The target is LolB, an outer-membrane lipoprotein from Nevskiaceae that helps place other lipoproteins in the bacterial outer membrane; the sequence used here may be a single domain of it. The binder is a nanobody. Structures and outcomes alike are computed, not measured: each effect comes from comparing how a structure prediction model rates the interface before and after a change. Whether any of these designs really binds is unknown.

Target sequence: MKSRLIMTMAALTLLGGCAGMVRKNEPKTAEDHWDVRSEQLQKIDRFLMQARGSYGRLVPVKTDLRWQQNADGSFDLRVAGPFGIGATTITGTPDNVQVRSRGNTYQSNNPEQWIQDKMGWTLPLAGLRFWILGMPSPHSDADIDLDREGRVLTLEQDGWTLNYTEYQKAGSHQLPRKFDVSNSDVKLKIVVDSWNDLP

Starting nanobody sequence: QVQLVESGGGLVQAGDSLRLSCAASGRYTIFPAMGWFRQAPGKERERVASIRFLAGTTDYADSVKGRFTISRDNAKRTLYLQMNTLKPEDTAVYYCAARRARKPWYWGQGTQVTVSS

This is the structural model for those sequences.
Amino acid sequence: MKSRLIMTMAALTLLGGCAGMVRKNEPKTAEDHWDVRSEQLQKIDRFLMQARGSYGRLVPVKTDLRWQQNADGSFDLRVAGPFGIGATTITGTPDNVQVRSRGNTYQSNNPEQWIQDKMGWTLPLAGLRFWILGMPSPHSDADIDLDREGRVLTLEQDGWTLNYTEYQKAGSHQLPRKFDVSNSDVKLKIVVDSWNDLP
Amino acid sequence: QVQLVESGGGLVQAGDSLRLSCAASGRYTIFPAMGWFRQAPGKERERVASIRFLAGTTDYADSVKGRFTISRDNAKRTLYLQMNTLKPEDTAVYYCAARRARKPWYWGQGTQVTVSS
Repeated sequence: MKSRLIMTMAALTLLGGCAGMVRKNEPKTAEDHWDVRSEQLQKIDRFLMQARGSYGRLVPVKTDLRWQQNADGSFDLRVAGPFGIGATTITGTPDNVQVRSRGNTYQSNNPEQWIQDKMGWTLPLAGLRFWILGMPSPHSDADIDLDREGRVLTLEQDGWTLNYTEYQKAGSHQLPRKFDVSNSDVKLKIVVDSWNDLP
Repeated sequence: QVQLVESGGGLVQAGDSLRLSCAASGRYTIFPAMGWFRQAPGKERERVASIRFLAGTTDYADSVKGRFTISRDNAKRTLYLQMNTLKPEDTAVYYCAARRARKPWYWGQGTQVTVSS
């Protein structure tokens, strides 16, 4: 009976020591890198993005973009031509927005349709909220190809194609700097000048 | 393009366990979902288990729920099907599949699983 306690304690000590030494390995593949990256991107619930864009295929219209995203899901999006000419602001939530344009104020529960009807733009706001971060929208399936570092290189979702050509450091993150968003009708090119107010 | 190659099939006895593997090679592609299908002789191909990549949610056919477990290891680019408490009715060719949003699915060539009484 005297040696039973000693053998039990020794066996547990050896097993516990071995079990505690397993380190979490660094990511090995692009897909493994993406698992880590995508988890971090999903935590980004607020930001201020300032960007320049161009809209159109033959004669592109240049725009300035400002996107303030709040953690509660509300946002303030401003789209303007050079020198602030023709500024339009969209504020609210994805389901209910106020649109201010040319001195008029509108309410809409379908801001994408309103923008298309009033401005002739096809602007995929629901997708863009996620695509500007270099990730798919969580609301539908996407086809994604990665670079070797596990960052989105190409993305197809909801009838749109995205190509990410450049990334930049933004706080502790790597976020898109240059990308395009297109479908059969339109092409939107975006150059992000700054990322601020990141968590 | 991505290629899918299954392995781990074989002949086992009822009550045994097997682990199937599906190795991906080629482009670094993230699929909306991946899964395992099976086809017994003279029967339609049926879904056995699936996993959605983004949400991580799993789904199982009723006939295998509680016995089979789907998982993935992105460090090895491999999808697994752990099959416990195998029954003769689990005898089939097992196929790995990757569902794409807008393009044809990728399919493996299949691996035979045979469960004897």

Both chains are numbered sequentially along the sequences shown, so the nanobody numbers follow no antibody scheme.

In its modelled pose, the starting design sits on an acidic part of LolB. Its CDR1 runs beside the target strand D143–L146, where Y28 and I30 make backbone hydrogen bonds to L146 and I144. Y28 also packs against the target's A30, E31, L146 and R148, while I30 reaches E31 and W34. Around this core, binder arginines meet target acids: R27 pairs with D145, R52 with D141 and R77 with E31. In CDR2, F53 touches W34 and L54 touches P138. In CDR3, R100 lies against D143, and A101 contacts D141 and makes a backbone hydrogen bond to D143.

### R100D in CDR3

For the R100D variant, predicted affinity for the target falls sharply relative to the starting design, which remains the best design so far. R100 packs against the target's D143. The mutation replaces a positive side chain with a negative one, and the model no longer places the binder reliably. A likely reason is repulsion between like charges, since D100 would face an acidic patch.

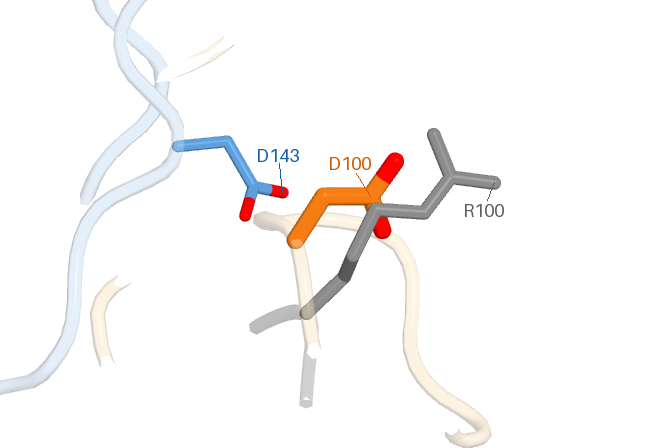
R100D, with the variant laid onto the earlier pose beside target residue D143; the old side chain is gray, the new one orange and the target blue. The close-ups each come from a single predicted structure, whose polar contacts are dashed; the text follows the consensus of the predictions, so the two can differ.

### Y28L in CDR1

Predicted binding strength for the Y28L variant seems far lower than for the best design so far, which stays in place. Y28 lies along the target's A30, E31, L146 and R148, with a further hydrogen bond to R148. Leucine keeps a nonpolar side chain but loses the ring and hydroxyl. The model gives no dependable pose for the variant, so its contacts cannot show which loss matters.

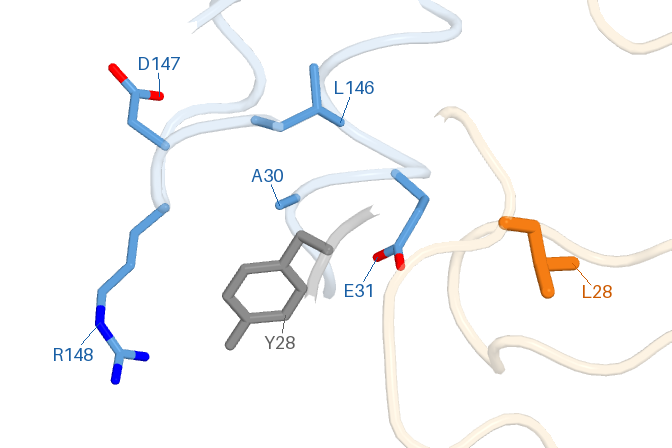
Y28L, with the variant laid onto the earlier pose near target residues A30, E31, L146, D147 and R148.

### A55R in CDR2 with R102K in CDR3

The A55R, R102K variant's predicted grip on the target is tighter than before, and both mutations carry forward. Neither new side chain settles into a steady contact with LolB, and R102 only grazes D143 beforehand. The contacts therefore don't explain the gain. R102K keeps its positive charge while A55R adds one, which may help at longer range near so many target acids. The two effects are not separated.

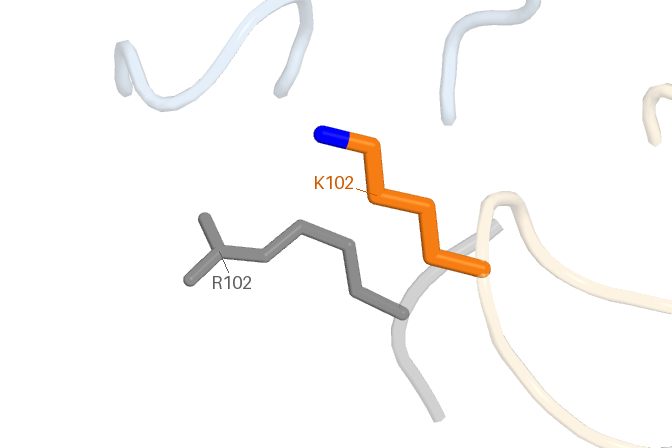
R102K, with the old binder laid onto the new pose; no target residue lies close enough to be drawn.

### Y28R in CDR1 with F53I in CDR2

For the Y28R, F53I variant, predicted affinity falls sharply relative to the best design so far, which is kept. Y28 still packs against A30, E31, L146 and R148 of the target, whereas F53 only brushes W34. No trustworthy pose emerges for the variant. One plausible problem is the charge on R28, placed next to nonpolar A30 and L146 and close to the target's own R148. F53I may also contribute.

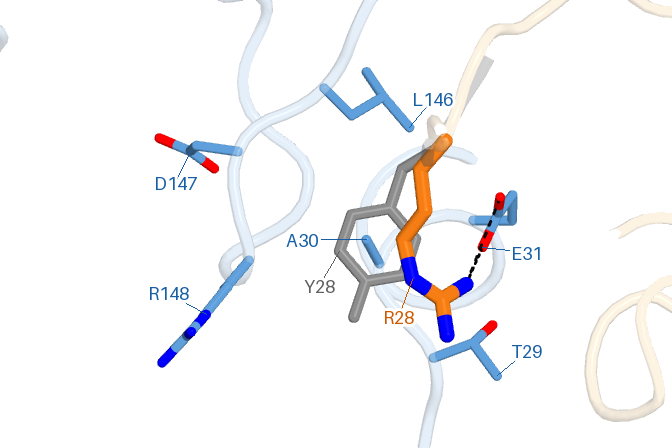
Y28R beside target residues T29, A30, E31, L146, D147 and R148.

### I30W in CDR1 with R99S in CDR3

Predicted binding strength for the I30W, R99S variant seems far lower than for the best design so far, which does not change. I30 fits among the target's E31, W34, I144 and L146 and shares backbone hydrogen bonding with I144. R99 has no lasting contact. The variant's placement is too uncertain to interpret. Tryptophan is much larger than isoleucine, so crowding at position 30 is a reasonable suspicion, though R99S came with it.

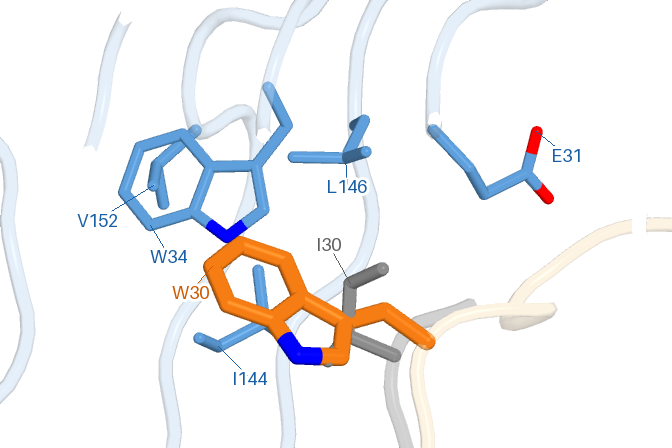
I30W, with the variant laid onto the earlier pose near target residues E31, W34, I144, L146 and V152.

### A101I in CDR3

The A101I variant's predicted grip on the target is tighter than before, and the mutation carries forward. A101 offers little beyond its backbone hydrogen bond to the target's D143. I101 keeps that bond and packs against D141, A142 and D143. Nearby, P32 gains contact with A142 and D143, and R99 pairs with D141, while R100 gives up its pairing with D145. The larger nonpolar side chain probably helps by covering more of this surface.

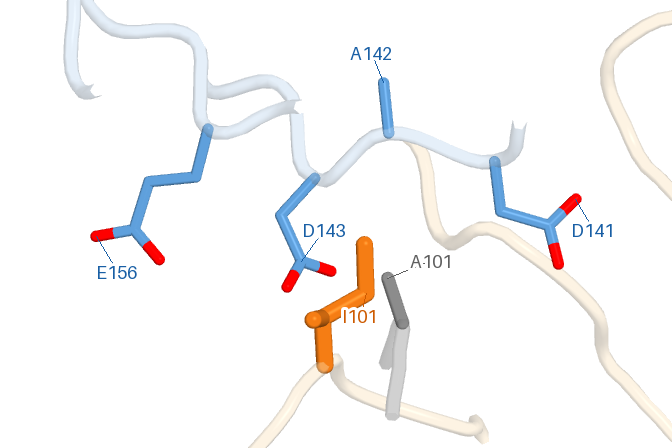
A101I beside target residues D141, A142, D143 and E156.

### F31P in CDR1

For the F31P variant, predicted affinity falls sharply relative to the best design so far, which stays. F31 itself does little, just grazing the target's A142, and P31 does much the same with A142 and D143. The larger change is elsewhere: the pose shifts, R27 loses its salt bridge with D145, R99 loses its own with D141, and Y28 leaves E31. The cost seems to come from these displaced neighbors more than from F31's own contact.

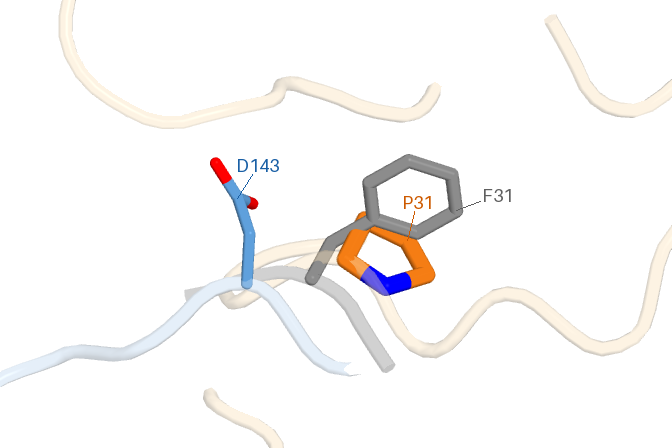
F31P beside target residue D143.

### Y28D and T29L in CDR1 with R100H in CDR3

Predicted binding strength for the Y28D, T29L, R100H variant seems far lower than for the best design so far, which remains. Y28 packs along A30, E31, L146 and R148 of the target, T29 hydrogen-bonds to D145, and R100 lightly touches D143. The model finds no pose it can stand behind. Leucine's side chain cannot replace a hydrogen bond from threonine, which may be part of the trouble, but three mutations arrive together and none can be singled out.

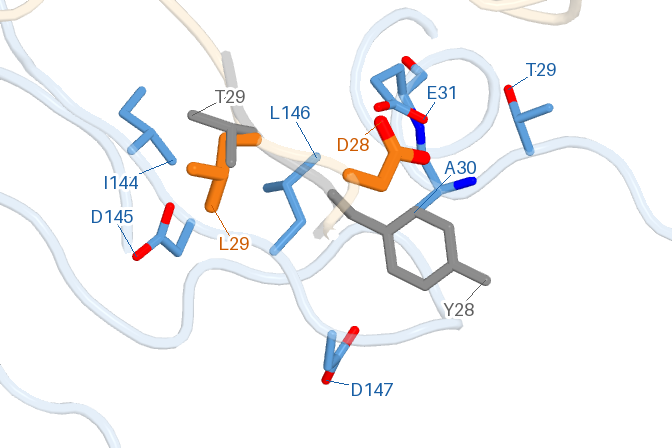
Y28D and T29L, with the variant laid onto the earlier pose near target residues T29, A30, E31, I144, D145, L146 and D147.

### Y28V in CDR1

The Y28V variant's predicted grip on the target is far looser than before, and the best design so far is unchanged. V28 still touches the target's A30, E31 and L146 and keeps the backbone hydrogen bonding with L146, but it no longer reaches R148. The pose also moves: I30 loses E31, P32 loses D143, and N74 loses its backbone hydrogen bond to T29. Valine's smaller size may leave this edge less well supported.

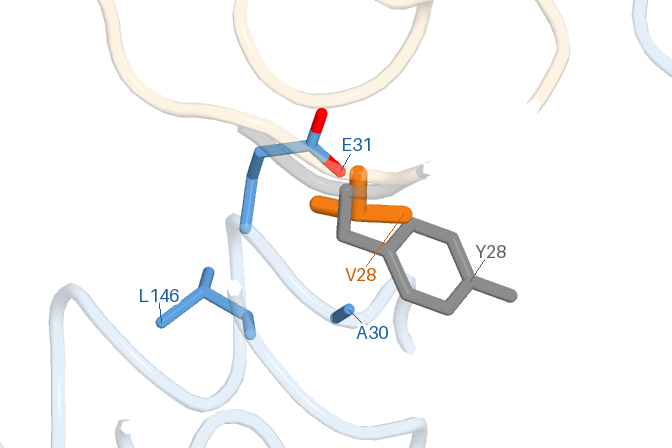
Y28V, with the old binder laid onto the new pose near target residues A30, E31 and L146.

### Y28F in CDR1, R55S in CDR2 and I101Q in CDR3

For the Y28F, R55S, I101Q variant, predicted affinity falls sharply relative to the best design so far, which is retained. F28 keeps most of tyrosine's contacts, losing only E31. S55, like R55, touches nothing steadily. Q101 gains side-chain hydrogen bonds to the backbones of the target's D141 and E156 but gives up packing against A142. R100 regains D145 as R27 loses it. Exchanging a nonpolar side chain for a polar one at 101 may hurt, but the mutations are not tested separately.

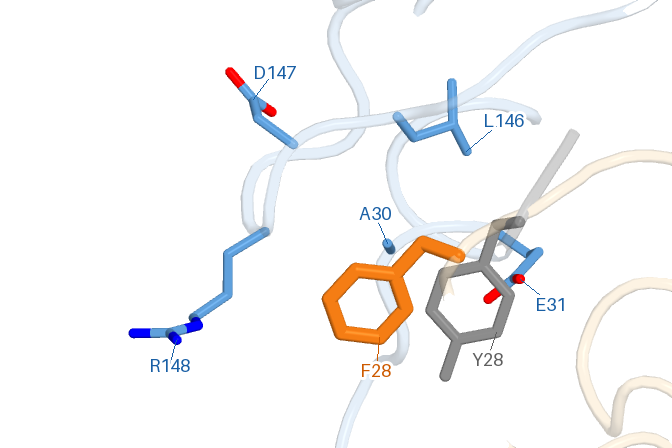
Y28F beside target residues A30, E31, L146, D147 and R148.

### P32A in CDR1, R55E in CDR2 and I101A in CDR3

Predicted binding strength for the P32A, R55E, I101A variant seems lower than for the best design so far, which stays. A32 and A101 each keep D141 of the target but lose their packing against A142 and D143. E55 only skims S3, and R99 drops its salt bridge with D141, although R100 regains D143 and D145. Smaller side chains at 32 and 101 cover less surface, a likely contributor; the share due to R55E is unknown.

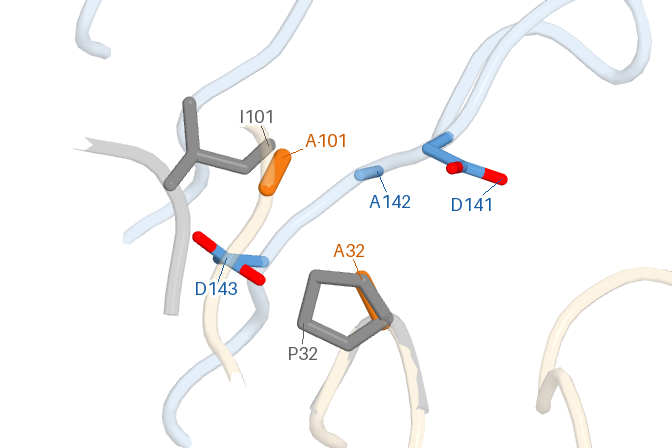
I101A and P32A, with the old binder laid onto the new pose near target residues D141, A142 and D143.

### Y28L in CDR1, on the newer background

The Y28L variant's predicted grip on the target is looser than before, so Y28 stays in the best design so far. This time the pose can be read. L28 keeps A30, L146, R148 and the backbone hydrogen bonding, losing only E31. The binder shifts, however, and R99 loses its salt bridge with the target's D141, while F53, L54 and R100 pick up new packing. The lost charge pairing may outweigh those gains.

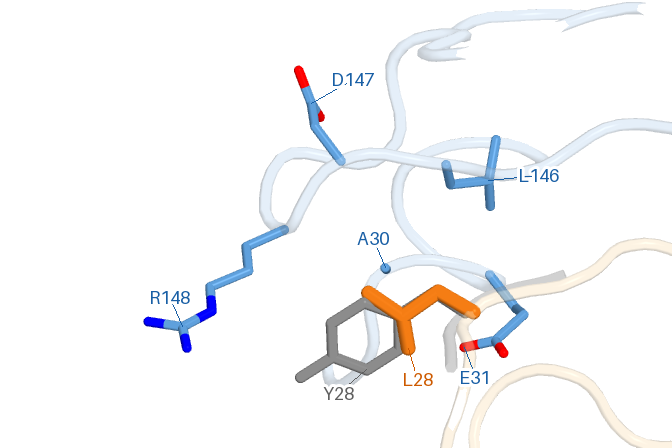
Y28L beside target residues A30, E31, L146, D147 and R148.

### R52L in CDR2 with R100S in CDR3

For the R52L, R100S variant, predicted affinity falls relative to the best design so far, which is kept. R52 holds a salt bridge with the target's D141, and L52 finds no steady partner. S100 makes a hydrogen bond to D143, where R100 had only a light touch. The pose shifts, and K102 gains a salt bridge with E156. Losing positive charge beside an acidic surface is the likeliest cost, though the pair cannot be split.

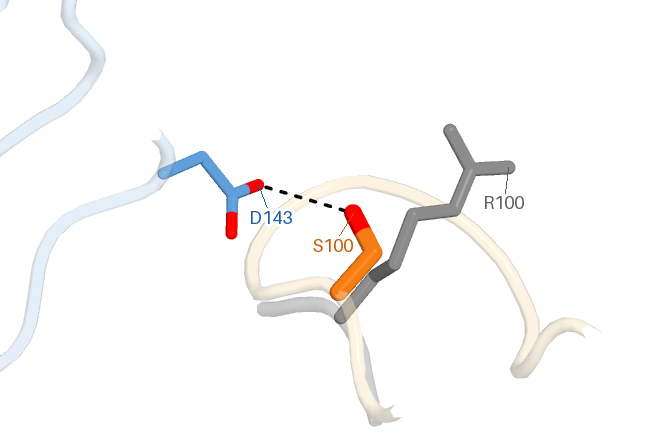
R100S, with the old binder laid onto the new pose beside target residue D143.

### F53L in CDR2

Predicted binding strength for the F53L variant seems level with the best design so far, and the mutation is not carried forward. F53 packs against the target's W34, and L53 loses that contact. L54 picks up P136, while N74 no longer packs against D35. The F53–W34 contact therefore appears to contribute little, perhaps because neighboring residues compensate.

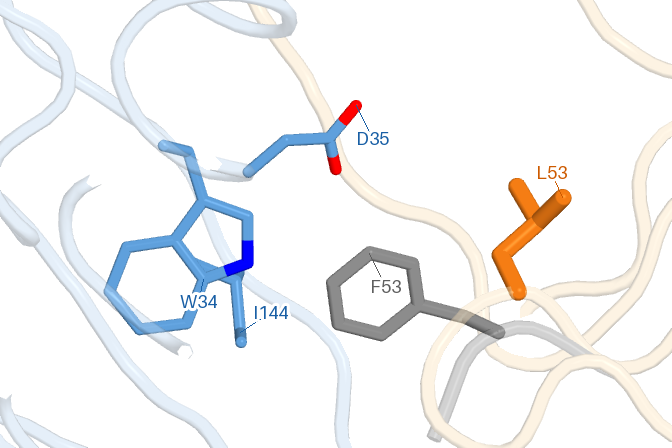
F53L beside target residues W34, D35 and I144.

### F53P in CDR2

The F53P variant's predicted grip on the target is tighter than before, and the mutation carries forward. P53, like L53, gives up W34. Here, though, L54 packs against the target's A142 and the side chain of R55 hydrogen-bonds to the backbone of H139, while I101 leaves D141. The benefit probably comes through these neighbors, since P53 itself makes no steady contact.

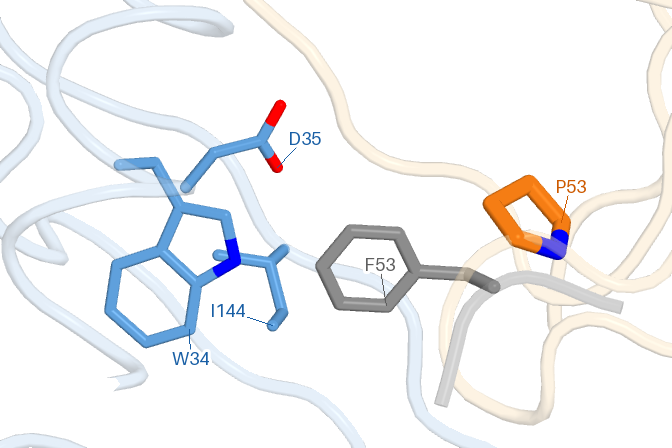
F53P beside target residues W34, D35 and I144.

### Y28N, F31P and P32S in CDR1

For the Y28N, F31P, P32S variant, predicted affinity rises relative to the best design so far, and all three mutations carry forward. N28 keeps A30, L146 and the backbone hydrogen bonding but lets go of E31 and R148. P31 and S32 only graze A142 and D143 of the target. Meanwhile R52 and R55 pack against D141, and R55 also reaches S140, though R99 loses D141. Better-placed arginines may explain the gain; which mutation is responsible is unresolved.

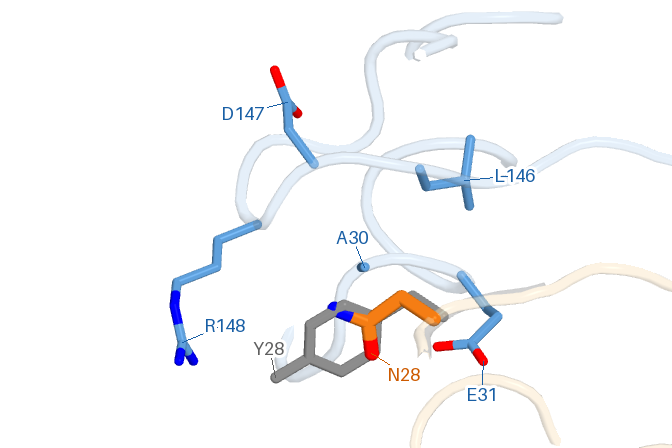
Y28N beside target residues A30, E31, L146, D147 and R148.

### The overall best design

This last variant is the overall best, with a predicted affinity far above that of the starting design and a confidently modelled interface. Relative to the start it carries Y28N, F31P, P32S, F53P, A55R, A101I and R102K.

Final nanobody sequence: QVQLVESGGGLVQAGDSLRLSCAASGRNTIPSAMGWFRQAPGKERERVASIRPLRGTTDYADSVKGRFTISRDNAKRTLYLQMNTLKPEDTAVYYCAARRIKKPWYWGQGTQVTVSS

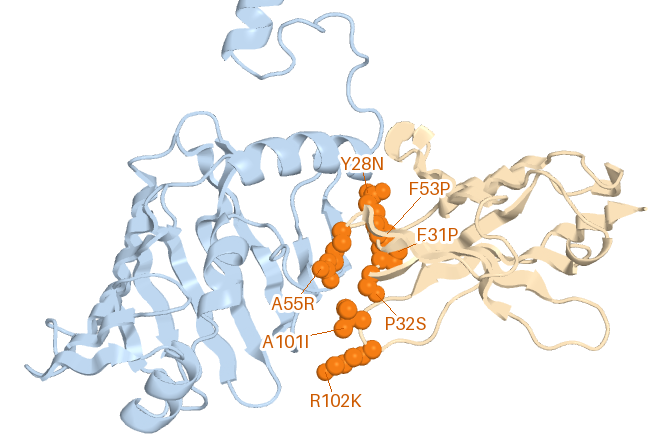
The whole final complex, with the target in pale blue, the binder in pale orange and the side chains that differ from the start as orange spheres.

### What this target wants from a binder

The predictions favor a positively charged binder surface around a CDR1 edge that pairs with the target strand D143–L146. In the final model, R27 pairs with D145, R52 and R55 with D141, R77 with E31, and R100 with D143 and D145. Position 100 should avoid negative charge: R100D alone is predicted to be very costly. Keeping arginine at 52 and 55 is also favored, though replacements there were only tried alongside other mutations.

Position 30 suits a medium-sized nonpolar side chain among E31, W34, I144 and L146; tryptophan fared badly, but in company. T29 is worth keeping for its hydrogen bond to D145, with the same caution. At 101, isoleucine is favored over alanine, a comparison made on its own, while glutamine looks unpromising only as part of a group.

Position 28 depends on context. Leucine and valine each lose to tyrosine when tested alone, yet asparagine appears in the best design alongside P31 and S32. Likewise, F31P is very costly alone on an earlier background but acceptable in that later combination. These CDR1 positions are best varied together. At 53, contact with W34 seems dispensable, and proline is favored, probably for how it lets L54 and R55 sit.